Researcher: The binder covers a surface of bacterial cytochrome c made up of a histidine-rich patch, a proline-rich loop, an arginine-bearing loop and the C-terminal helix.

The target sequence is MIGQGAYTARCASCHGKNLQGEPNWRQRRPDGALPAPPHDRTGHSWHHPDKTLFDITKKGGQHNAPPGFVSRMPGFESLMSDKEIHAVLAYIKSRWPAEIRERQAGINSRAR

The starting minibinder, 86 residues long, is MTVFEFEGIIDGERARLGLAKKPDSPTALVMLILTDENDRIIWWTMFEVRTEGMSDDELEREAAEIADEMGFRPSSSRRHDGPLFQ

Modelled complex:
Amino acid sequence: MIGQGAYTARCASCHGKNLQGEPNWRQRRPDGALPAPPHDRTGHSWHHPDKTLFDITKKGGQHNAPPGFVSRMPGFESLMSDKEIHAVLAYIKSRWPAEIRERQAGINSRAR
Amino acid sequence: MTVFEFEGIIDGERARLGLAKKPDSPTALVMLILTDENDRIIWWTMFEVRTEGMSDDELEREAAEIADEMGFRPSSSRRHDGPLFQ
Repeated sequence: MIGQGAYTARCASCHGKNLQGEPNWRQRRPDGALPAPPHDRTGHSWHHPDKTLFDITKKGGQHNAPPGFVSRMPGFESLMSDKEIHAVLAYIKSRWPAEIRERQAGINSRAR
Repeated sequence: MTVFEFEGIIDGERARLGLAKKPDSPTALVMLILTDENDRIIWWTMFEVRTEGMSDDELEREAAEIADEMGFRPSSSRRHDGPLFQ
């Protein structure tokens, strides 16, 4: 409930109401940045452990990014509480097939 | 530092996965990158894993298990002591 509302208000304009990402999300824009990727099974959000998902959402897409990666995803630390960030991530995960949730849980169990 | 690197494919996309461990650290850094046809990074993840007490062979096995959980299909691997993804 809280997570779906936060997703709609904060995330959907870029990542899509149906978590589908922006059109041509694998193609760089003229400024070198990538469009917003999907948050569903067709993207790579589930390859992140929970801590990485949280840190990217809170601090932004450029936080700890490797050289040559350019992201225009803002950090949400001034707009969302930690509780709201956790809720939106739970909502995104709730949209994944069980198989994808289980694989991401395996990644979490190995992460510090 | 000991580094294990894998090159391969995730979901049809070029990928590299690396696990880098400094001596005396209880953790190792895992990094996974996806690249386009020009070797530019189009996506990444990074996190630490617990490695205390693991031998080099156990570290390599751990990296392979992480790769498998991510759906990473390796085509080559190597071990070295330089920087990750060099």

How are its variants judged?

Modeller: Structures and outcomes alike are computed, so every verdict comes from a prediction rather than an assay. Each round makes substitutions in the incumbent, the best binder so far, and is compared with it.

Researcher: Round 1 makes I42→E and M46→K in the binder's fourth strand. I42 rests on target L34, while M46 touches target N64 and hydrogen-bonds through its backbone to target T52. What happens?

Modeller: The variant is predicted to bind more tightly and becomes the incumbent. Both positions keep their contacts, K46 adds a hydrogen bond to the backbone of target N64, and binder D36 gains a salt bridge with target R28. These polar links may help, but neither substitution can be credited alone.

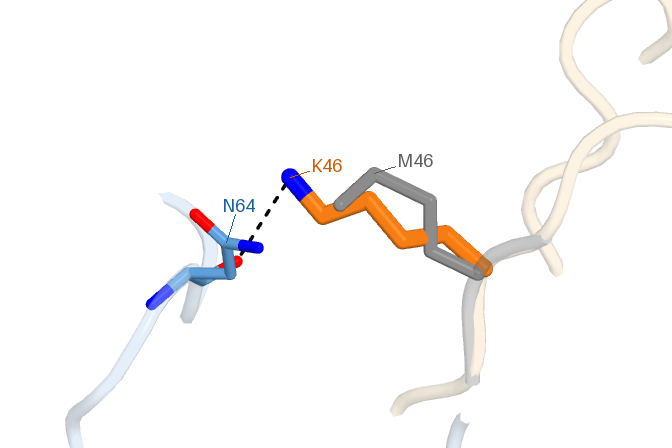
M46→K beside target N64, with the old side chain gray, the new one orange and the target blue. In every panel, a dashed line is a polar contact in that particular model; a bond that most other predictions lack is treated as absent in the text.

Researcher: Round 2 tries E62→M in the binder's first helix, where the glutamate forms a salt bridge with target R110.

Modeller: Predicted affinity is essentially unchanged, so E62 stays. Methionine only grazes R110, which suggests that this salt bridge is dispensable.

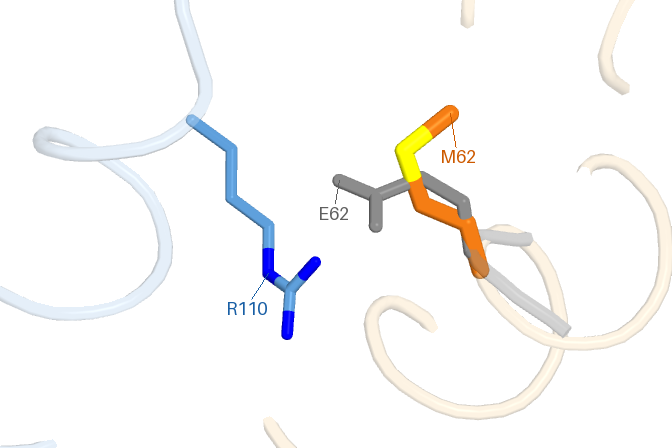
E62→M beside target R110.

Researcher: Round 3 pairs M31→L in the third strand with I41→Q in a loop. Both original residues touch target P66, and I41 also meets target F69.

Modeller: The pair ranks worse and is dropped. L31 has no lasting contact. Q41 keeps P66 and hydrogen-bonds with target R28 and P67, but leaves F69. Thinner nonpolar cover on the proline-rich loop probably outweighs the added bonds, though either substitution could be responsible.

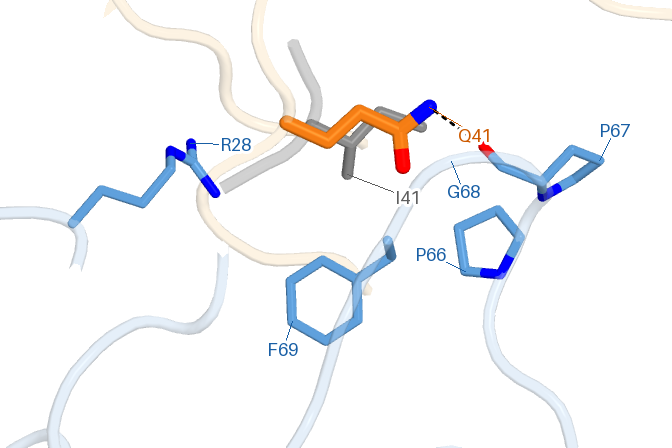
I41→Q with target R28, P66, P67 and F69.

Researcher: What about W44→M with M70→I in round 4? Binder W44, in the fourth strand, spans target I56, N64, A65, P66 and F69. Helix residue M70 lies against target H47 and I107, with a backbone hydrogen bond to H47.

Modeller: Together they are predicted to destabilize the complex, and neither is kept. M44 reaches only P66, binder M31 loses its contact there, and I70 retains its packing without the hydrogen bond. Methionine likely cannot replace the broad indole ring, although position 70 may share the blame.

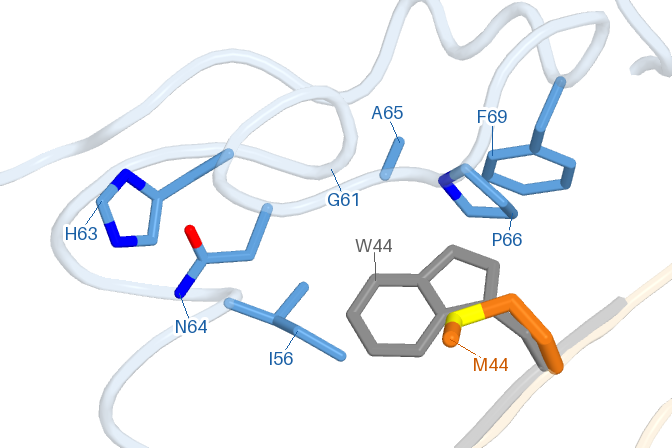
W44→M with target I56, N64, A65, P66 and F69.

Researcher: Round 5 combines K46→L and E69→D. K46 bonds to target T52 and N64. E69, in the helix, touches target G106, pairs with target R110 and bonds through its backbone to target R103.

Modeller: The ranking holds level, and the incumbent stands. D69 preserves the salt bridge and backbone bond but misses G106, while L46 keeps only the T52 bond. The lysine's link to N64 therefore seems not to be essential.

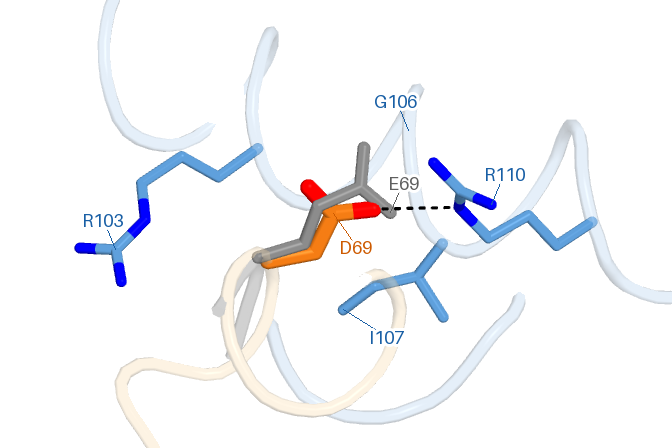
E69→D with target R103, G106, I107 and R110.

Researcher: Round 6 makes E69→L alone, replacing that same glutamate beside target R103, G106 and R110.

Modeller: Predicted affinity rises, and L69 is carried forward. Leucine gives up the salt bridge and backbone bond and settles against target G106, I107 and R110. Glycine leaves room on the helix surface, and isoleucine and the arginine's carbon chain offer nonpolar flanks, so this spot appears to suit a hydrophobic side chain better than an acid.

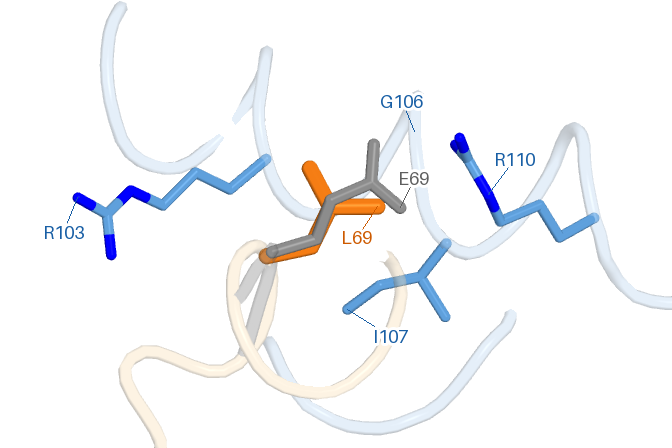
E69→L with target R103, G106, I107 and R110.

Researcher: Round 7 brings M31→K and F47→E. M31 touches target P66, and F47, in the fourth strand, sits among target P49, I107 and A111.

Modeller: This design is predicted to bind more weakly and is set aside. K31 makes no stable contact. E47 keeps P49 and hydrogen-bonds to target T52 but leaves I107 and A111, and binder W44 loses target I56. Both substitutions put charge beside nonpolar surface, a plausible cost that cannot be divided between them.

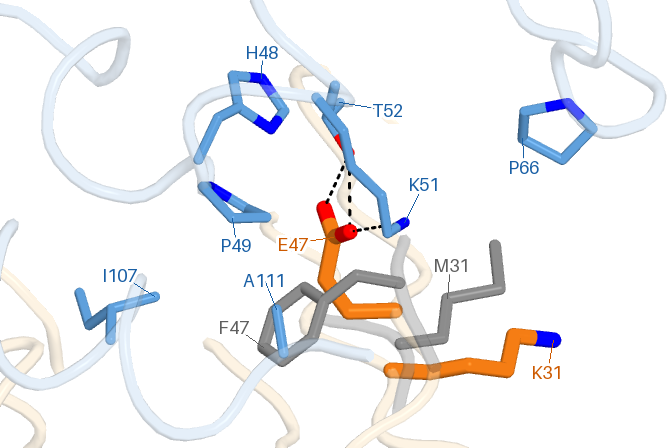
F47→E and M31→K with target P49, T52, P66, I107 and A111.

Researcher: Round 8 reverses charges in the fourth strand with E48→R and R50→D. E48 pairs backbone to backbone with target R112. R50 leans on that arginine and bonds to the backbone of target S109 and A111.

Modeller: The computed effect is neutral, so neither is adopted. R48 keeps the backbone pairing, which needs no particular side chain. D50 trades its hydrogen bonds for a salt bridge with R112, perhaps an even exchange.

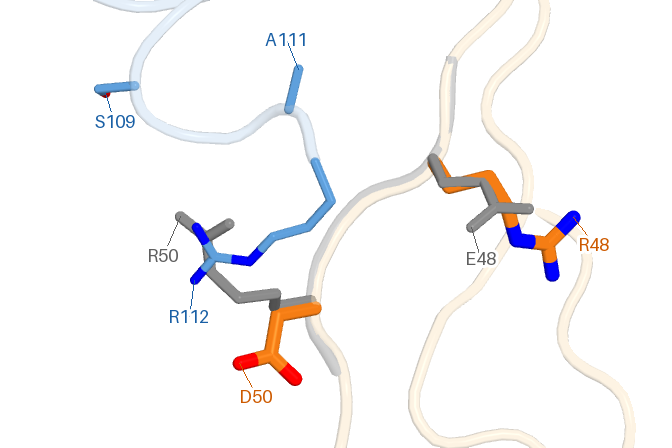
R50→D and E48→R with target S109, A111 and R112.

Researcher: In round 9, W44→K replaces the tryptophan lying across target I56, N64, A65, P66 and F69. How does it fare?

Modeller: It is computed to be unfavorable, and W44 stays. Lysine touches only P66, binder M31 loses that proline, and binder K46 loses its bond to the N64 backbone. This substitution isolates position 44, and like methionine earlier, it suggests that a slender chain cannot cover the loop as a large ring does.

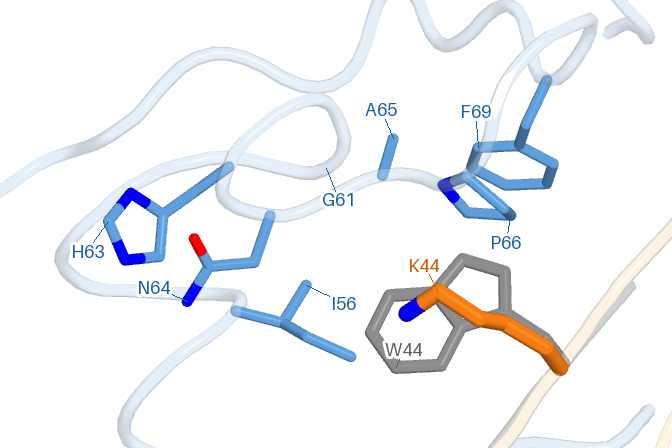
W44→K with target I56, N64, A65, P66 and F69.

Researcher: Round 10 tests E13→Q and E65→W. E13, in the second strand, has a salt bridge to target R26 and a hydrogen bond to target H44. Helix residue E65 pairs with target R110.

Modeller: The variant ranks alongside the incumbent without replacing it. Q13 hydrogen-bonds to R26, W65 lies against R110, and binder L69 loses touch with R110. Binder E42 picks up a salt bridge with R26, which may compensate for the missing charge.

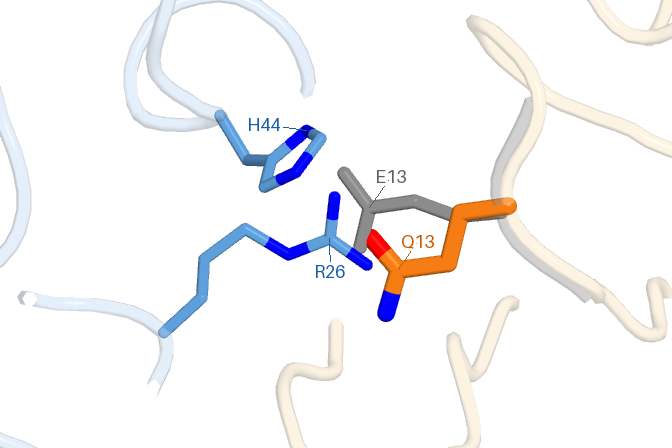
E13→Q with target R26 and H44.

Researcher: Round 11 joins E42→L to F47→R. E42 rests on target L34, and F47 on target P49, I107 and A111.

Modeller: Predicted affinity falls sharply, and the pair is discarded. L42 still meets L34, and R47 keeps P49 and A111 but not I107. Binder V49 and L69 both lose target R110. I suspect a positive charge fits poorly in a nonpolar site beside an arginine-rich helix, but removing the acid at 42 may also contribute.

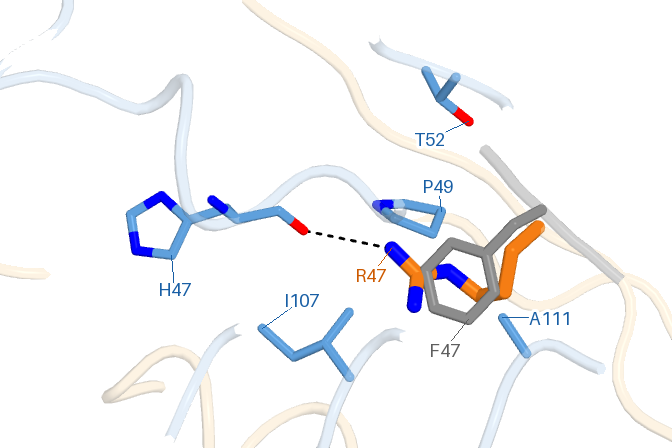
F47→R with target H47, P49, T52, I107 and A111.

Researcher: Round 12 has E48→P, at the backbone pairing with target R112, and E65→K, at a salt bridge with target R110.

Modeller: Little changes in predicted binding, and the incumbent remains. Proline keeps the backbone bond, presumably through its carbonyl. K65 lies against R110 despite their like charges, while binder L69 loses that contact. Charge at 65 seems to matter little.

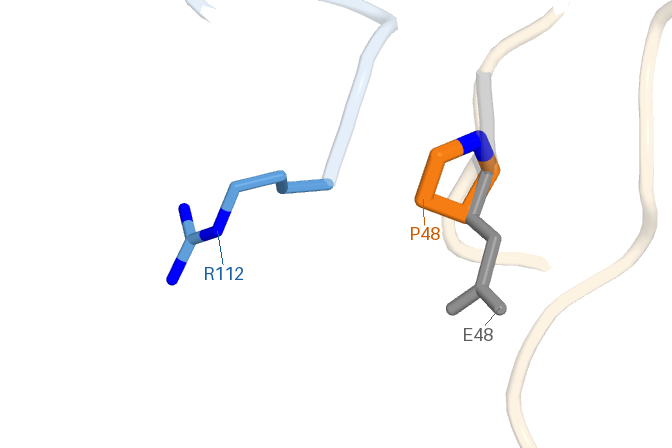
E48→P beside target R112.

Researcher: Round 13 makes I66→V, shortening a helix side chain that contacts target R110.

Modeller: It ranks about the same, so I66 is retained. Valine scarcely reaches R110, and binder L69 slips off it too. Close packing around this arginine is apparently not critical.

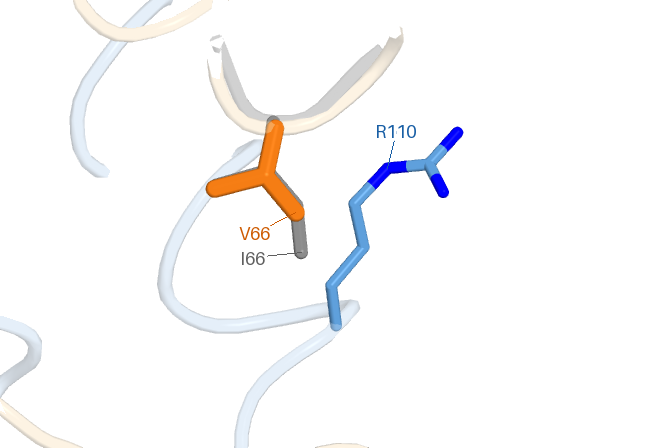
I66→V beside target R110.

Researcher: And R40→D with E62→Y in round 14? Loop residue R40 lies against the similarly charged target R28, and E62 touches and pairs with target R110.

Modeller: The modelled complex is about as stable as before, and neither is taken up. D40 only brushes R28, Y62 rests on R110, and binder I41 gains a backbone bond to R28. The aspartate forms no salt bridge, which may be why removing the repulsion brings no benefit.

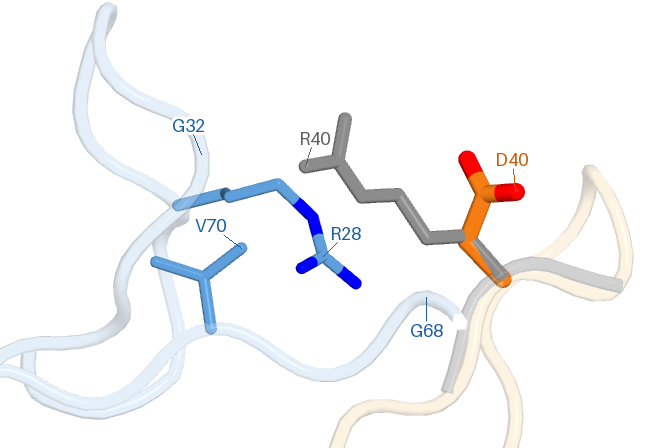
R40→D with target R28, G32, G68 and V70.

Researcher: Round 15 couples F47→Y with R50→G. F47 contacts target P49, I107 and A111, while R50 engages target S109, A111 and R112.

Modeller: Predicted affinity holds steady, leaving the incumbent in place. Tyrosine keeps P49 and A111 without I107, and glycine barely reaches target R110 and R112. An uncharged ring seems acceptable at 47, and the arginine's hydrogen bonds look expendable.

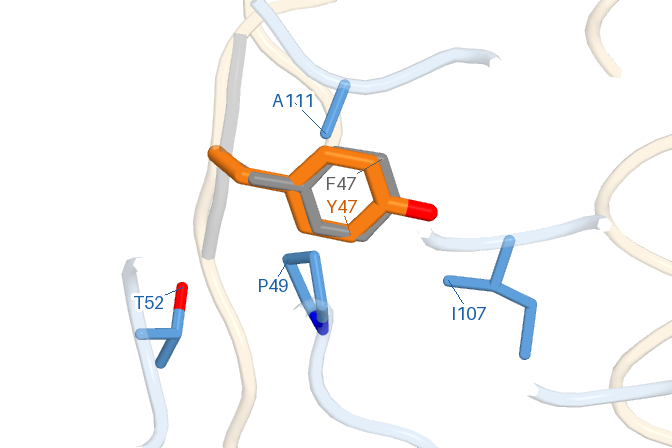
F47→Y with target P49, T52, I107 and A111.

Researcher: Round 16 is R50→A alone, removing the side chain that bonds to target S109 and A111 and leans on target R112.

Modeller: There is no real shift in rank, and R50 stays. Alanine still touches R112 but makes neither bond, more direct evidence that those bonds add little.

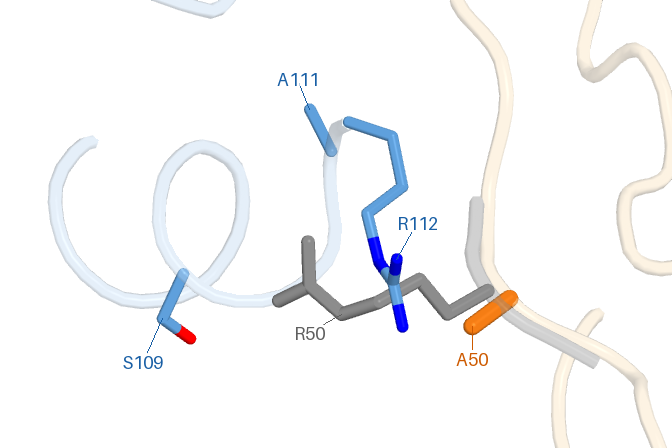
R50→A with target S109, A111 and R112.

Researcher: Round 17 puts F47→Y with E62→Q. The phenylalanine sits on target P49, I107 and A111, and the glutamate pairs with target R110.

Modeller: The prediction is a near tie, so nothing carries forward. Y47 again holds P49 and A111, and Q62 has no persistent contact. With methionine, tyrosine and glutamine all tolerated, position 62 appears permissive.

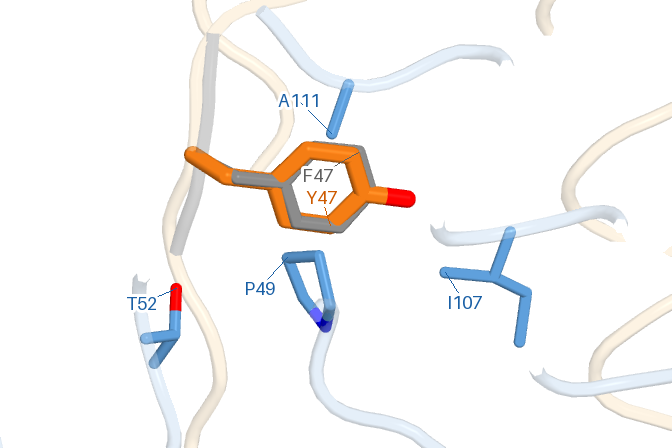
F47→Y among target P49, T52, I107 and A111.

Researcher: Round 18 tries F47→V at that same P49, I107 and A111 patch of the target, plus V49→I, where the strand's valine touches target R110.

Modeller: Predicted binding is comparable, and the incumbent is kept. V47 holds P49 and A111, while I49 hardly meets R110. Binder I10 and T45 gain contact with target H47, and binder W44 with target T52. Position 47 may need an uncharged side chain more than a ring, though these additions could mask a loss.

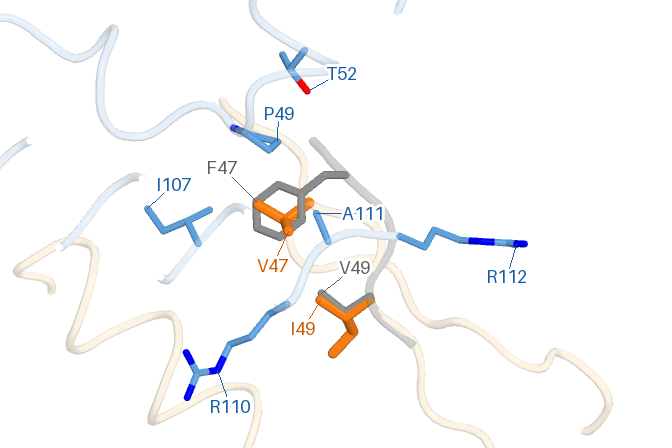
F47→V and V49→I with target P49, I107, R110 and A111.

Researcher: Round 19 makes L34→V and A63→L. Binder L34, in the third strand, touches target H44, while helix residue A63 has no regular target contact.

Modeller: The pair is predicted to stabilize the complex, and both are kept. Neither new residue contacts the target steadily. Binder I10 gains target H47, and binder I41 a backbone bond to target R28. Meanwhile binder E13 loses its packing on target R26 and its bond to target H44, and binder W43 leaves target H48. These contacts do not explain the gain; repacking within the binder is one possibility.

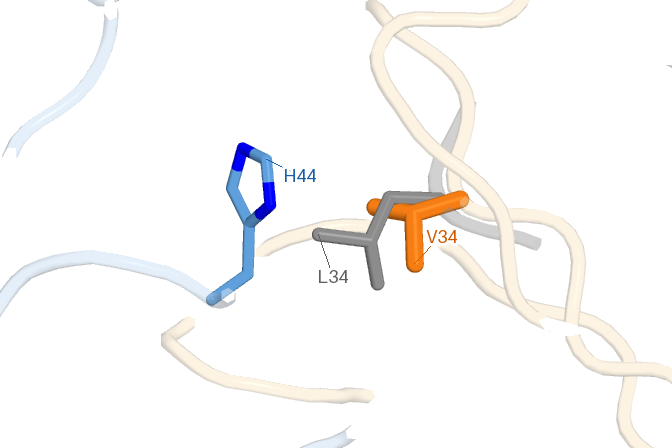
L34→V beside target H44.

Researcher: Which design is best overall?

Modeller: The one carrying L34→V, I42→E, M46→K, A63→L and E69→L. It ranks far better than the start and has a confidently predicted interface, though whether it really binds is unknown.

Its sequence is MTVFEFEGIIDGERARLGLAKKPDSPTALVMLIVTDENDRIEWWTKFEVRTEGMSDDELERELAEIADLMGFRPSSSRRHDGPLFQ

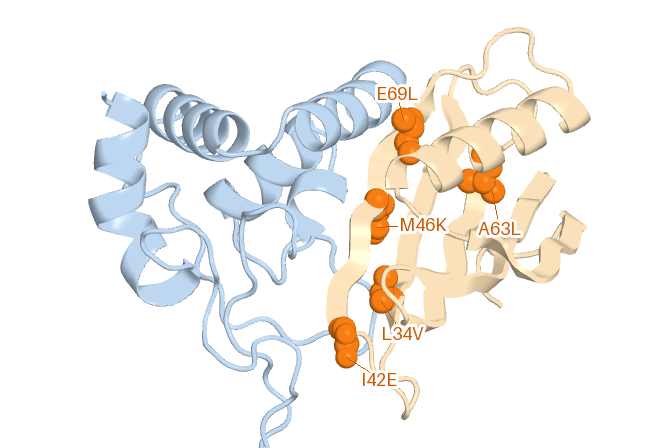
The final complex, with the target pale blue, the binder pale orange and side chains that differ from the start as orange spheres.

Researcher: What does this target want from a binder?

Modeller: The predictions favor nonpolar cover at a few sites. The clearest evidence is for tryptophan at binder position 44, across the target's proline-rich loop, and leucine at 69, against its C-terminal helix. Paired substitutions suggest keeping binder M31 and I41 by target P66, and an uncharged residue such as phenylalanine, tyrosine or valine at 47. Binder W43, T45 and M70 cover the histidine patch, though none is tested alone. Binder E42 with K46, and V34 with L63, are supported only as pairs.

Binder positions 48, 50, 62 and 65 tolerate varied chemistry, so salt bridges to target R110 and R112 seem to offer little. The predictions favor avoiding a slender side chain at 44, a charge at 47, and the loss of nonpolar contact around target P66 and F69.